Student: What surface does this antibody Fv cover on its target, a bacterial ATP-cone domain-containing protein?

Target sequence: MKKVIKRKGYEEEFNPEKIKIALEKASRDAGETQIFRIVEDVSRIALEFCEDKEIIDSQDIREVILSYLQDKYPKVYQAWIDYDKNIKNK

Starting design: VH: QVQLKQSGPGLVAPSQSLSITCTVSGFTLTMYNVSWVRQPPGKGLEWLGVIKLYGLTDYNSALKSRLTISKDNSKSQVFLKMNSLQSEDTARYYCASEKHGDHRLKYWGQGTSVTVSA VL: DVLMTQSPLSLPVSLGDQASISCRSSQSLLDSKGNNLLEWYLQKPGQSPKLLIYKASNRASGVPNRFSGSGSGTDFTLKISRVEAEDLGVYYCFQSNQYPQTFGGGTKLEIK

Structure prediction before any mutation:
């Protein structure tokens, strides 16, 4: 069981549901109709990234997901980045 | 199975450019950083540079003006270009990779022997 | 740039001996998370370098436990408890804490 999110130097269980929810929202905002495929692809990429890691930095996971989206689903990538900016400004 | 396969010329004339391609399989370039390392005959390893997830690069300070590292994620290829070659650039050139955040170059290409004829 | 200094440059041994290789960096290799970003590689004749140790003390997969890494900050050591013929080659330390990343000069482990 792969675990650990480190934002402020402490550990917690990896929560893929938060990623899925954010991804579904970004996909809808981008007008993307292949939401199930995008979620499945990102989940596969995240699992592959974590495969041989005992402790996983949440920033590293986020960067890998965004790198994949930038390459394969650029409109979803942009929607995610726009959402992040909006949240941070609040 | 992770593999890094290298291609490129073995013999280069002085003042010309070197181009080496590193083709990767078994992982996606969107989650790995790829570094280039060279080794002159009978000498030690020298780090040349890295290309990271978003295409950002960092280079060896002494060689920065002559180096370009680029990649094509869709073709699973990373490219090293070095300009203005001299005899001192004779070396075996390696590509090597690590998962983002790992700080360990786990996978290495077979190396490309490059000779700059005097 | 971070200067990496290895000693000795050449280490002649008999099979079964303990071997110890030193690596010193000109700057601390501790990152903000408390990791020492120092790696050890072995290069056997005619082969690509092979990762032995990462983050100063963690053995890579498949590396025998006779290899151990230790140290912190600027001073690091690789030890081989009982040298075998397959351990012969050139050992390099490598810092991955700052760009440009840098190798040490190498230590050749060879038979007396």
């Amino acid at each position: 069981m792969k675990k650990v999110i480190k934002r402020k130097g402490y550990e917690e269980e990896f929560n893929p549901e938060k990623i899925k929810i954010a991804l579904e929202k970004a996909s809808r905002d981008a007008g993307e109709t292949q939401i199930f495929r995008i979620v499945e692809d990102v989940s596969r990429i995240a699992l592959e990234f974590c495969e041989d890691k005992e402790i996983i930095d949440s920033q590293d996971i986020r960067e890998v997901i965004l790198s994949y989206l930038q390459d394969k689903y650029p409109k979803v990538y942009q929607a995610w980045i726009d959402y992040d900016k909006n949240i941070k400004n609040k | 199975q992770v593999q890094l396969k290298q291609s490129g010329p073995g013999l280069v004339a002085p003042s010309q450019s070197l181009s080496i391609t590193c083709t990767v399989s078994g992982f996606t370039l969107t989650m790995y950083n790829v570094s280039w390392v060279r080794q002159p005959p009978g000498k030690g390893l020298e780090w040349l540079g890295v290309i990271k997830l978003y295409g950002l690069t960092d280079y060896n300070s002494a060689l920065k003006s002559r180096l370009t590292i680029s990649k094509d994620n869709s073709k699973s290829q990373v490219f090293l270009k070095m300009n203005s070659l001299q005899s001192e650039d004779t070396a075996r050139y390696y590509c090597a990779s690590e998962k983002h955040g790992d700080h360990r170059l786990k996978y290495w290409g077979q190396g490309t022997s490059v000779t700059v004829s005097a | 740039d971070v200067l990496m200094t290895q000693s000795p440059l050449s280490l002649p041994v008999s099979l079964g001996d303990q071997a110890s290789i030193s690596c010193r960096s000109s700057q601390s290799l501790l990152d903000s998370k408390g990791n020492n970003l120092l790696e050890w590689y072995l290069q056997k004749p005619g082969q690509s370098p092979k990762l032995l140790i990462y983050k100063a003390s963690n053995r890579a997969s498949g590396v025998p436990n006779r290899f151990s890494g230790s140290g912190s900050g600027t001073d690091f050591t690789l030890k081989i408890s009982r040298v075998e013929a397959e351990d012969l080659g050139v050992y390099y330390c490598f810092q991955s804490n700052q760009y440009p990343q840098t190798f040490g000069g190498g230590t050749k482990l060879e038979i007396k």

Tutor: A mostly helical one, where the target's Ile45, Phe49, Val64, Leu66 and Tyr68 lie among acidic residues such as Glu48, Asp60, Glu63 and Asp71. A loop adds Asp52 and Lys53, and a strand adds Asp57. Numbering is sequential along each chain. All structures and binding outcomes here are predictions, with no experimental measurements behind them.

Student: Does the first round, heavy-chain T30R/K99L with light-chain K33P, improve complementarity?

Tutor: No, predicted binding worsens greatly, and no reliable pose emerges. The mutations remove the salt bridges from heavy-chain Lys99 to target Asp52 and from light-chain Lys33 to target Asp57. Those losses may matter, but cannot be separated from the change at heavy-chain Thr30.

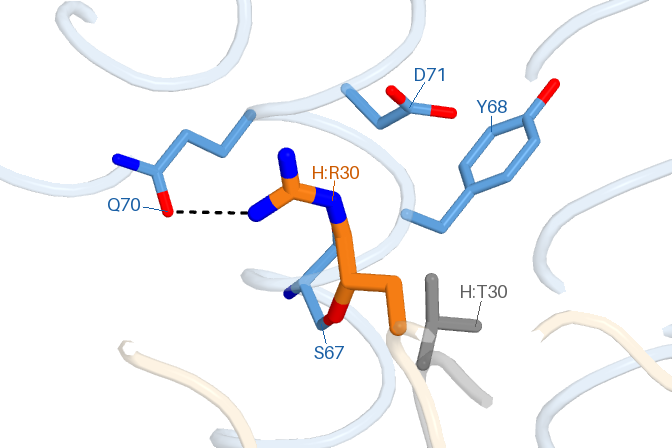
Heavy-chain T30R, old side chain gray and new orange, with target Ser67, Tyr68, Gln70 and Asp71 in blue. The close-ups each come from a single predicted structure, whose polar contacts are dashed; the discussion ignores those that don't recur across predictions.

Student: Does heavy-chain H100S tend to improve or spoil binding?

Tutor: It is predicted to spoil it badly. His100, in CDR-H3, rests against target Asp60 and Glu63 and hydrogen-bonds to Glu63. Serine may be too short to do the same, though the variant's placement is uncertain.

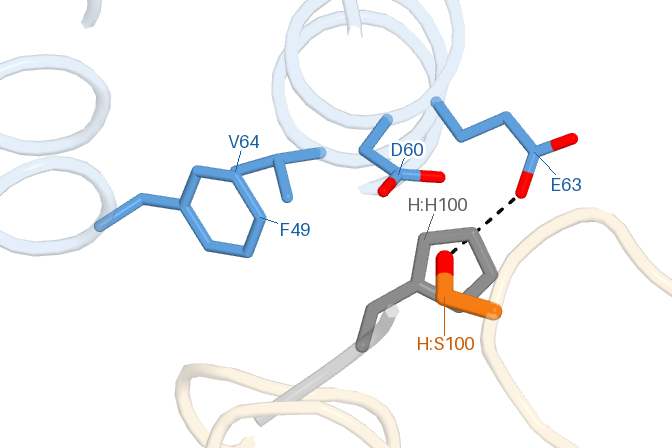
Heavy-chain H100S with target Phe49, Asp60, Glu63 and Val64.

Student: Which way does binding move with heavy-chain L53F?

Tutor: Sharply downward, by prediction. Leu53, in CDR-H2, lies against target Glu63, Val64 and Ser67. A rigid ring may not fit there, but no trustworthy pose shows this.

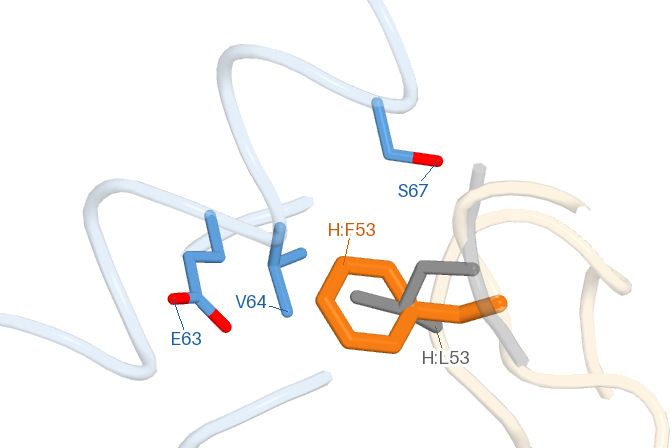
Heavy-chain L53F overlaid on the earlier pose, with target Glu63, Val64 and Ser67.

Student: Does heavy-chain H100G improve the fit?

Tutor: No, computed binding is far worse, with no settled pose. Glycine leaves no side chain to meet target Asp60 and Glu63, and may also loosen the loop.

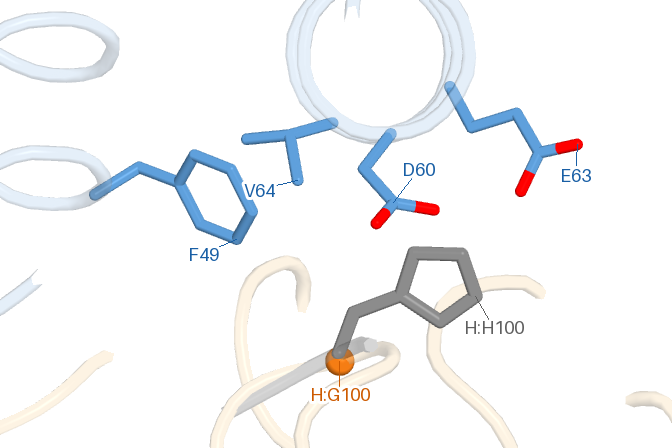
Heavy-chain H100G overlaid on the earlier pose, near target Asp60 and Glu63.

Student: Does heavy-chain H100F help or hurt?

Tutor: It hurts predicted binding severely, and the docking is again uncertain. Phenylalanine keeps a ring but lacks histidine's nitrogens for bonding to target Glu63, suggesting that bulk alone is insufficient.

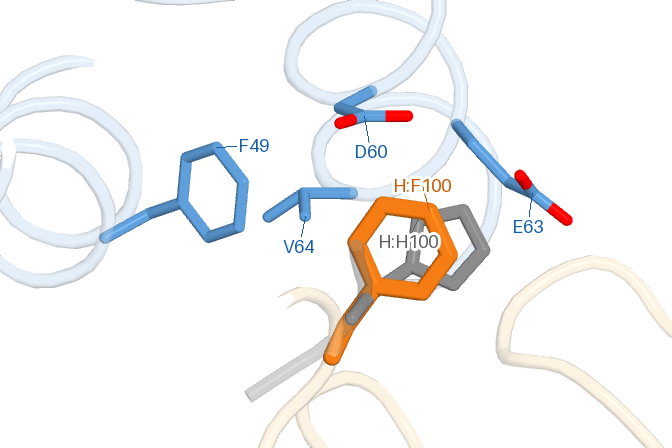
Heavy-chain H100F with target Phe49, Asp60, Glu63 and Val64.

Student: What is the direction for heavy-chain M31I?

Tutor: Upward: predicted binding improves, making this the running best. In CDR-H1, isoleucine keeps methionine's contacts with target Ile45, Glu48 and Phe49, but not Val64. Heavy-chain Thr28 now touches target Ile45 and hydrogen-bonds to Glu48, while heavy-chain Leu53 loses its backbone bond to target Ser67. The stiffer, branched side chain may seat the loop better.

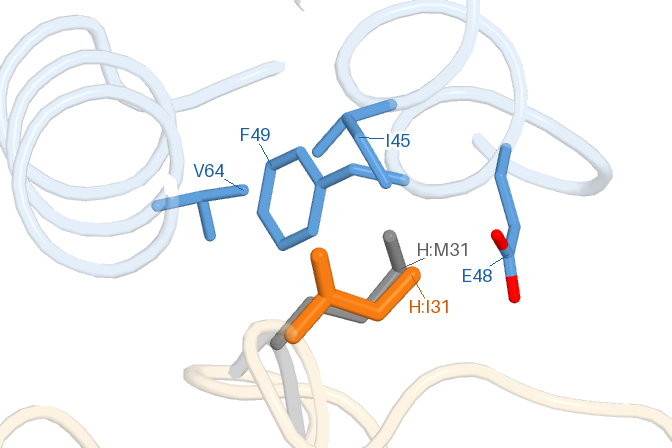
Heavy-chain M31I with target Ile45, Glu48, Phe49 and Val64.

Student: On that background, does heavy-chain I31L/Y54R/G101L improve complementarity?

Tutor: No, modelled binding worsens. Arg54 forms a salt bridge with target Glu63 and a hydrogen bond to Tyr77, and heavy-chain Leu101 meets target Asp60. However, heavy-chain Leu31 retains only target Ile45, and the heavy-chain Thr28 contacts vanish. The losses may outweigh the gains, but no mutation is isolated.

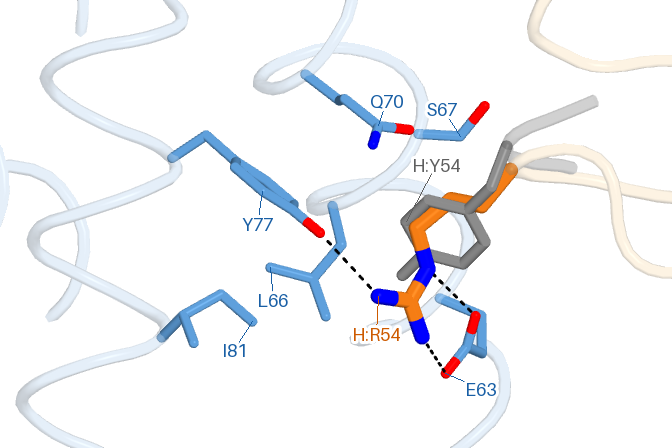
Heavy-chain Y54R with target Glu63, Leu66, Ser67, Gln70 and Tyr77.

Student: Does heavy-chain Y54L tend to improve or spoil binding?

Tutor: It is predicted to improve it, and joins M31I in the running best. Leucine gives up tyrosine's hydrogen bond to the target Glu63 backbone, keeps Leu66 and Ser67, and adds Gln70. Target Ser67 regains packing from heavy-chain Thr30 and a backbone bond from heavy-chain Leu53, although the heavy-chain Thr28 contacts go. Compact nonpolar packing seems to suit this stretch of helix.

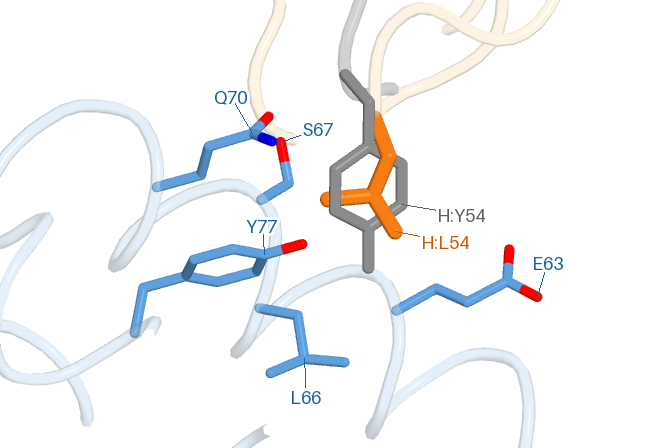
Heavy-chain Y54L with target Glu63, Leu66, Ser67 and Gln70.

Student: Which way does heavy-chain L54I take it?

Tutor: Downward: expected binding deteriorates. Isoleucine holds target Ser67 but loses Leu66 and Gln70, and heavy-chain Thr30 stops packing against that serine. The size is unchanged, so branching nearer the backbone is the likely problem.

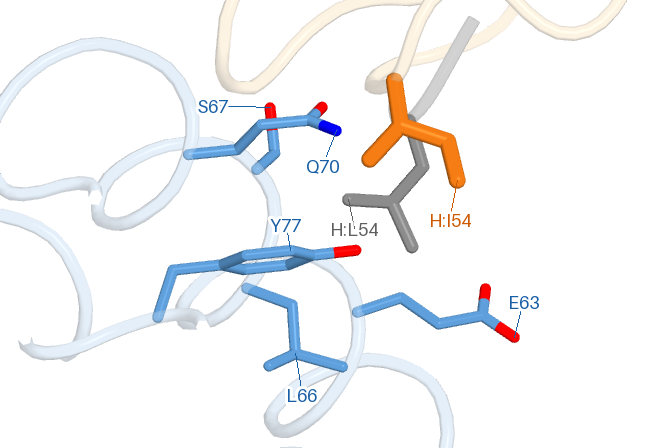
Heavy-chain L54I with target Leu66, Ser67 and Gln70.

Student: Does heavy-chain L54V fit better than leucine?

Tutor: No, predicted binding worsens. Valine touches target Ser67 and Gln70 but, like isoleucine, misses Leu66. Reaching that hydrophobic side chain appears to matter.

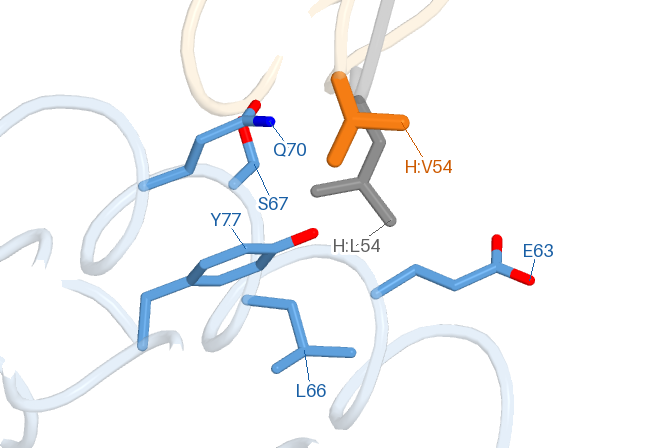
Heavy-chain L54V with target Leu66, Ser67 and Gln70.

Student: Does heavy-chain L53K/L54N/H100Y help or harm binding?

Tutor: It harms it greatly in the prediction, leaving no dependable pose. Polar residues replace the leucines lying along the target helix, and tyrosine replaces a histidine that here hydrogen-bonds to target Asp60 and Glu63. Any of these could contribute.

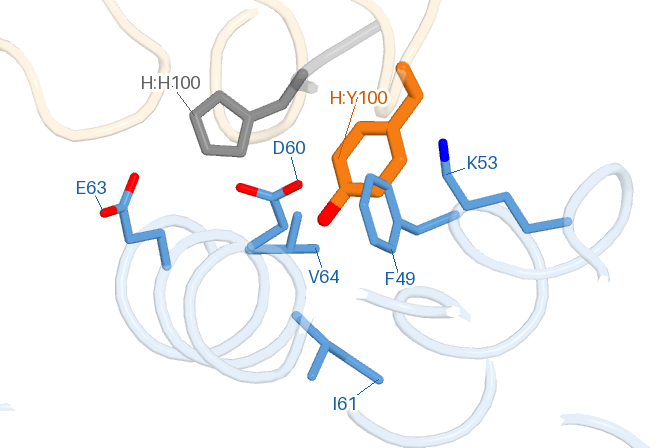
Heavy-chain H100Y overlaid on the earlier pose, near target Phe49, Asp60 and Glu63.

Student: What is the direction for heavy-chain L53M/L54F/R104Y?

Tutor: Downward: computed binding weakens. Met53 keeps leucine's packing but lacks its backbone bond to target Ser67. Phe54 trades target Gln70 for Glu63, and Tyr104 loses arginine's glancing contact with target Asp52. Poorer CDR-H2 fit is plausible, though the effects are entangled.

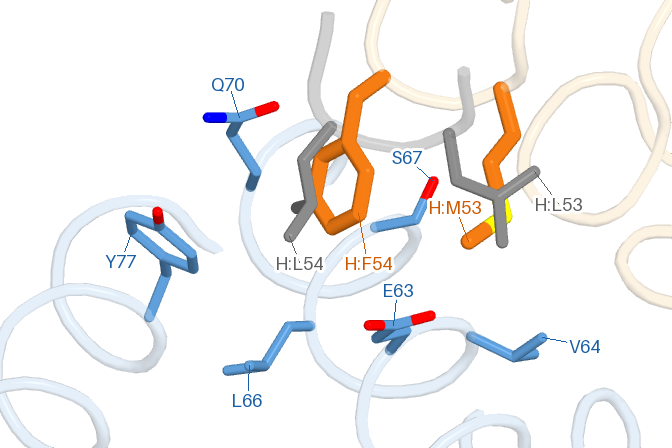
Heavy-chain L53M/L54F with target Glu63, Val64, Leu66, Ser67 and Gln70.

Student: Does heavy-chain T30F/L56G/R104Y improve complementarity?

Tutor: Yes, predicted binding improves, and all three enter the running best. Phe30 keeps threonine's contacts with target Ser67, Tyr68 and Asp71, and extends to Ile45 and Lys72. Heavy-chain Lys99 gains packing against target Lys53, while heavy-chain Leu53 and Asn73 lose target Ser67 and Asp71, respectively. The new Gly56 and Tyr104 make no lasting target contact, so the ring's wider coverage is an appealing explanation, but it is never tested alone.

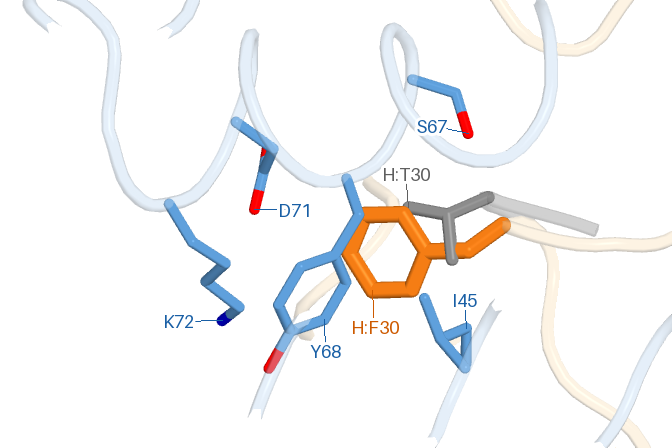
Heavy-chain T30F with target Ile45, Ser67, Tyr68, Asp71 and Lys72.

Student: Does heavy-chain F30L/H100T/G101R tend to improve or spoil binding?

Tutor: It is expected to spoil it badly. Leu30 packs only against target Tyr68 and Asp71, and Thr100 leaves target Asp60 and Glu63 for Phe49. Arg101 forms salt bridges with both of the latter acids, which apparently cannot compensate.

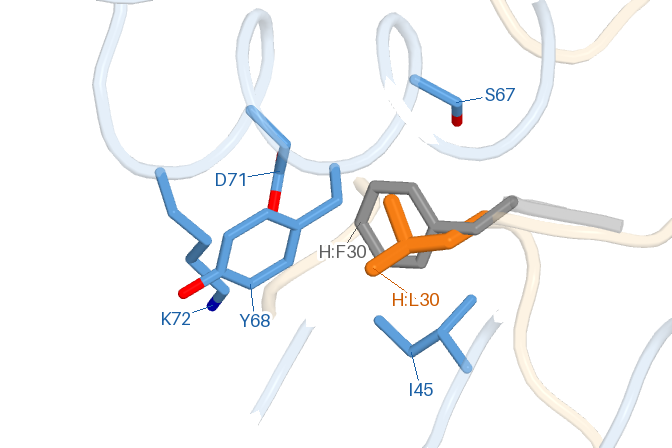
Heavy-chain F30L with target Ile45, Ser67, Tyr68, Asp71 and Lys72.

Student: Which way does binding move with heavy-chain D102E?

Tutor: Neither: predicted binding is about the same, so Asp102 stays. Glutamate preserves the salt bridge to target Lys53 but brings its negative charge near target Asp52, so the extra length seems to offer nothing.

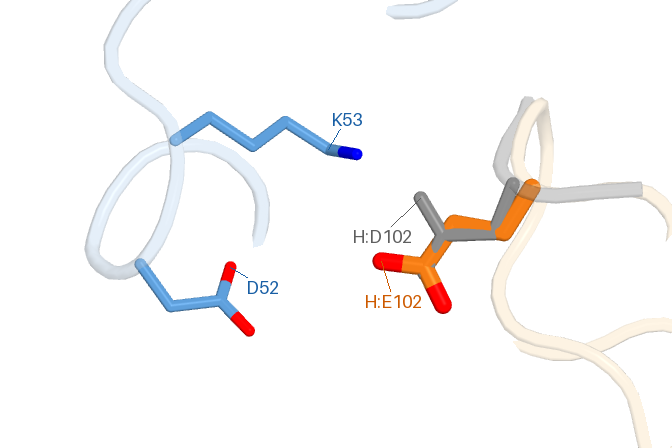
Heavy-chain D102E with target Asp52 and Lys53.

Student: Does heavy-chain L53F improve the fit on the present running best?

Tutor: No, modelled binding is far worse. The ring still touches target Glu63 and Val64, but heavy-chain Leu54 loses target Leu66 and Gln70, and heavy-chain Phe30 stops packing against target Ser67. The added bulk probably displaces its neighbours.

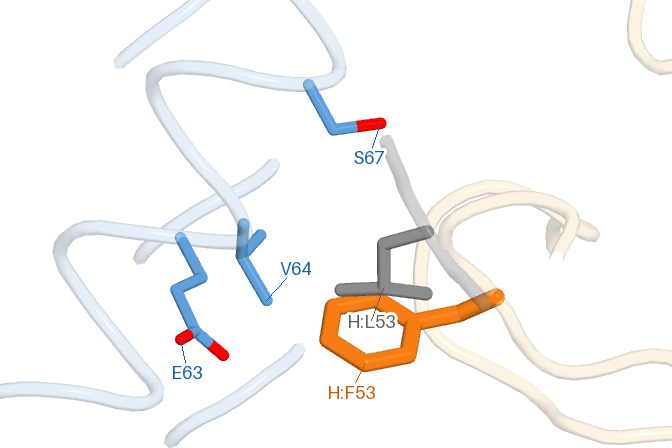
Heavy-chain L53F with target Glu63, Val64 and Ser67.

Student: Does heavy-chain L29I/F30V with light-chain Q101L help or hurt?

Tutor: It hurts predicted binding. Val30 keeps the backbone bond to target Ser67 but packs only against Asp71, and heavy-chain Ile31 exchanges target Ile45 and Glu48 for Val64. The other mutated positions have no consistent target contact before or after. Losing the ring is a likely cause, though indirect effects remain possible.

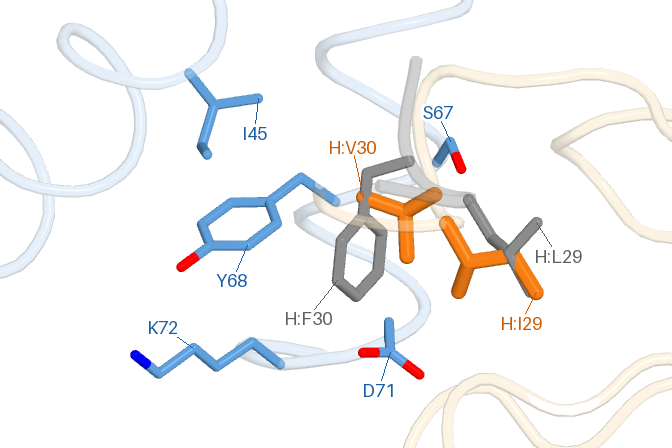
Heavy-chain L29I/F30V with target Ile45, Ser67, Tyr68, Asp71 and Lys72.

Student: What is the direction for heavy-chain I31R/L53Y/G101L?

Tutor: Steeply downward, by prediction, with no credible pose to explain it. Arginine brings charge to a position beside target Ile45 and Phe49, and tyrosine puts a ring where phenylalanine fares poorly. Either could hurt, as could replacing the flexible glycine.

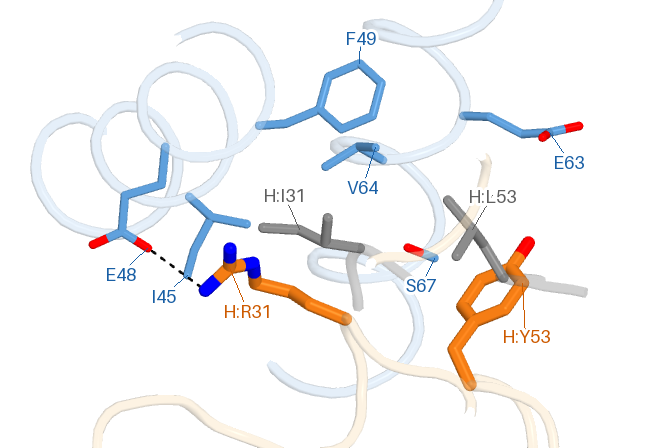
Heavy-chain I31R/L53Y with target Ile45, Glu48, Phe49, Glu63, Val64 and Ser67.

Student: Which design is best overall?

Tutor: The one carrying heavy-chain T30F/M31I/Y54L/L56G/R104Y, with the light chain unchanged. It is predicted to bind far better than the start, and its interface is modelled with confidence.

Final design: VH: QVQLKQSGPGLVAPSQSLSITCTVSGFTLFIYNVSWVRQPPGKGLEWLGVIKLLGGTDYNSALKSRLTISKDNSKSQVFLKMNSLQSEDTARYYCASEKHGDHYLKYWGQGTSVTVSA VL: DVLMTQSPLSLPVSLGDQASISCRSSQSLLDSKGNNLLEWYLQKPGQSPKLLIYKASNRASGVPNRFSGSGSGTDFTLKISRVEAEDLGVYYCFQSNQYPQTFGGGTKLEIK

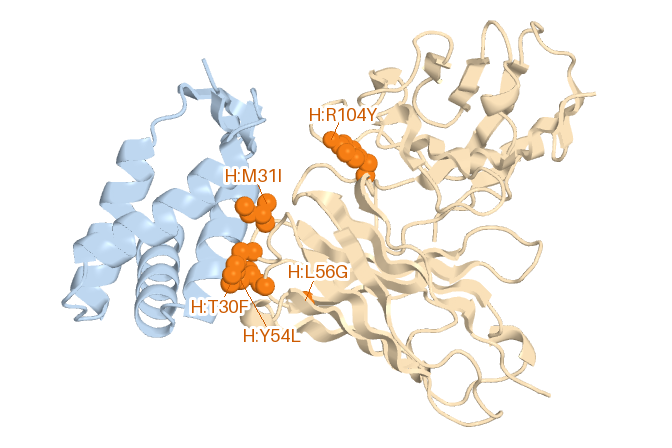
The final complex, target pale blue and binder pale orange, with side chains that differ from the start as orange spheres.

Student: What does this target want from a binder?

Tutor: The predictions favor closely fitted nonpolar side chains along its helices. On the heavy chain, that means a broad ring at position 30, spanning target Ile45, Tyr68 and Lys72, although that evidence comes from combined mutations. It also means isoleucine at 31 against target Ile45 and Phe49, leucine at 53 against target Val64, and leucine at 54 reaching target Leu66 and Gln70.

They also favor keeping heavy-chain His100, which both packs and hydrogen-bonds at target Glu63. The best design retains complementary charges, less thoroughly tested: heavy-chain Lys99 with target Asp52, an acid at heavy-chain 102 with target Lys53, and light-chain Lys33 with target Asp57.

On the heavy chain, the predictions argue against aromatic rings at 53, isoleucine or valine at 54, replacing His100, and accepting new salt bridges at the cost of existing packing.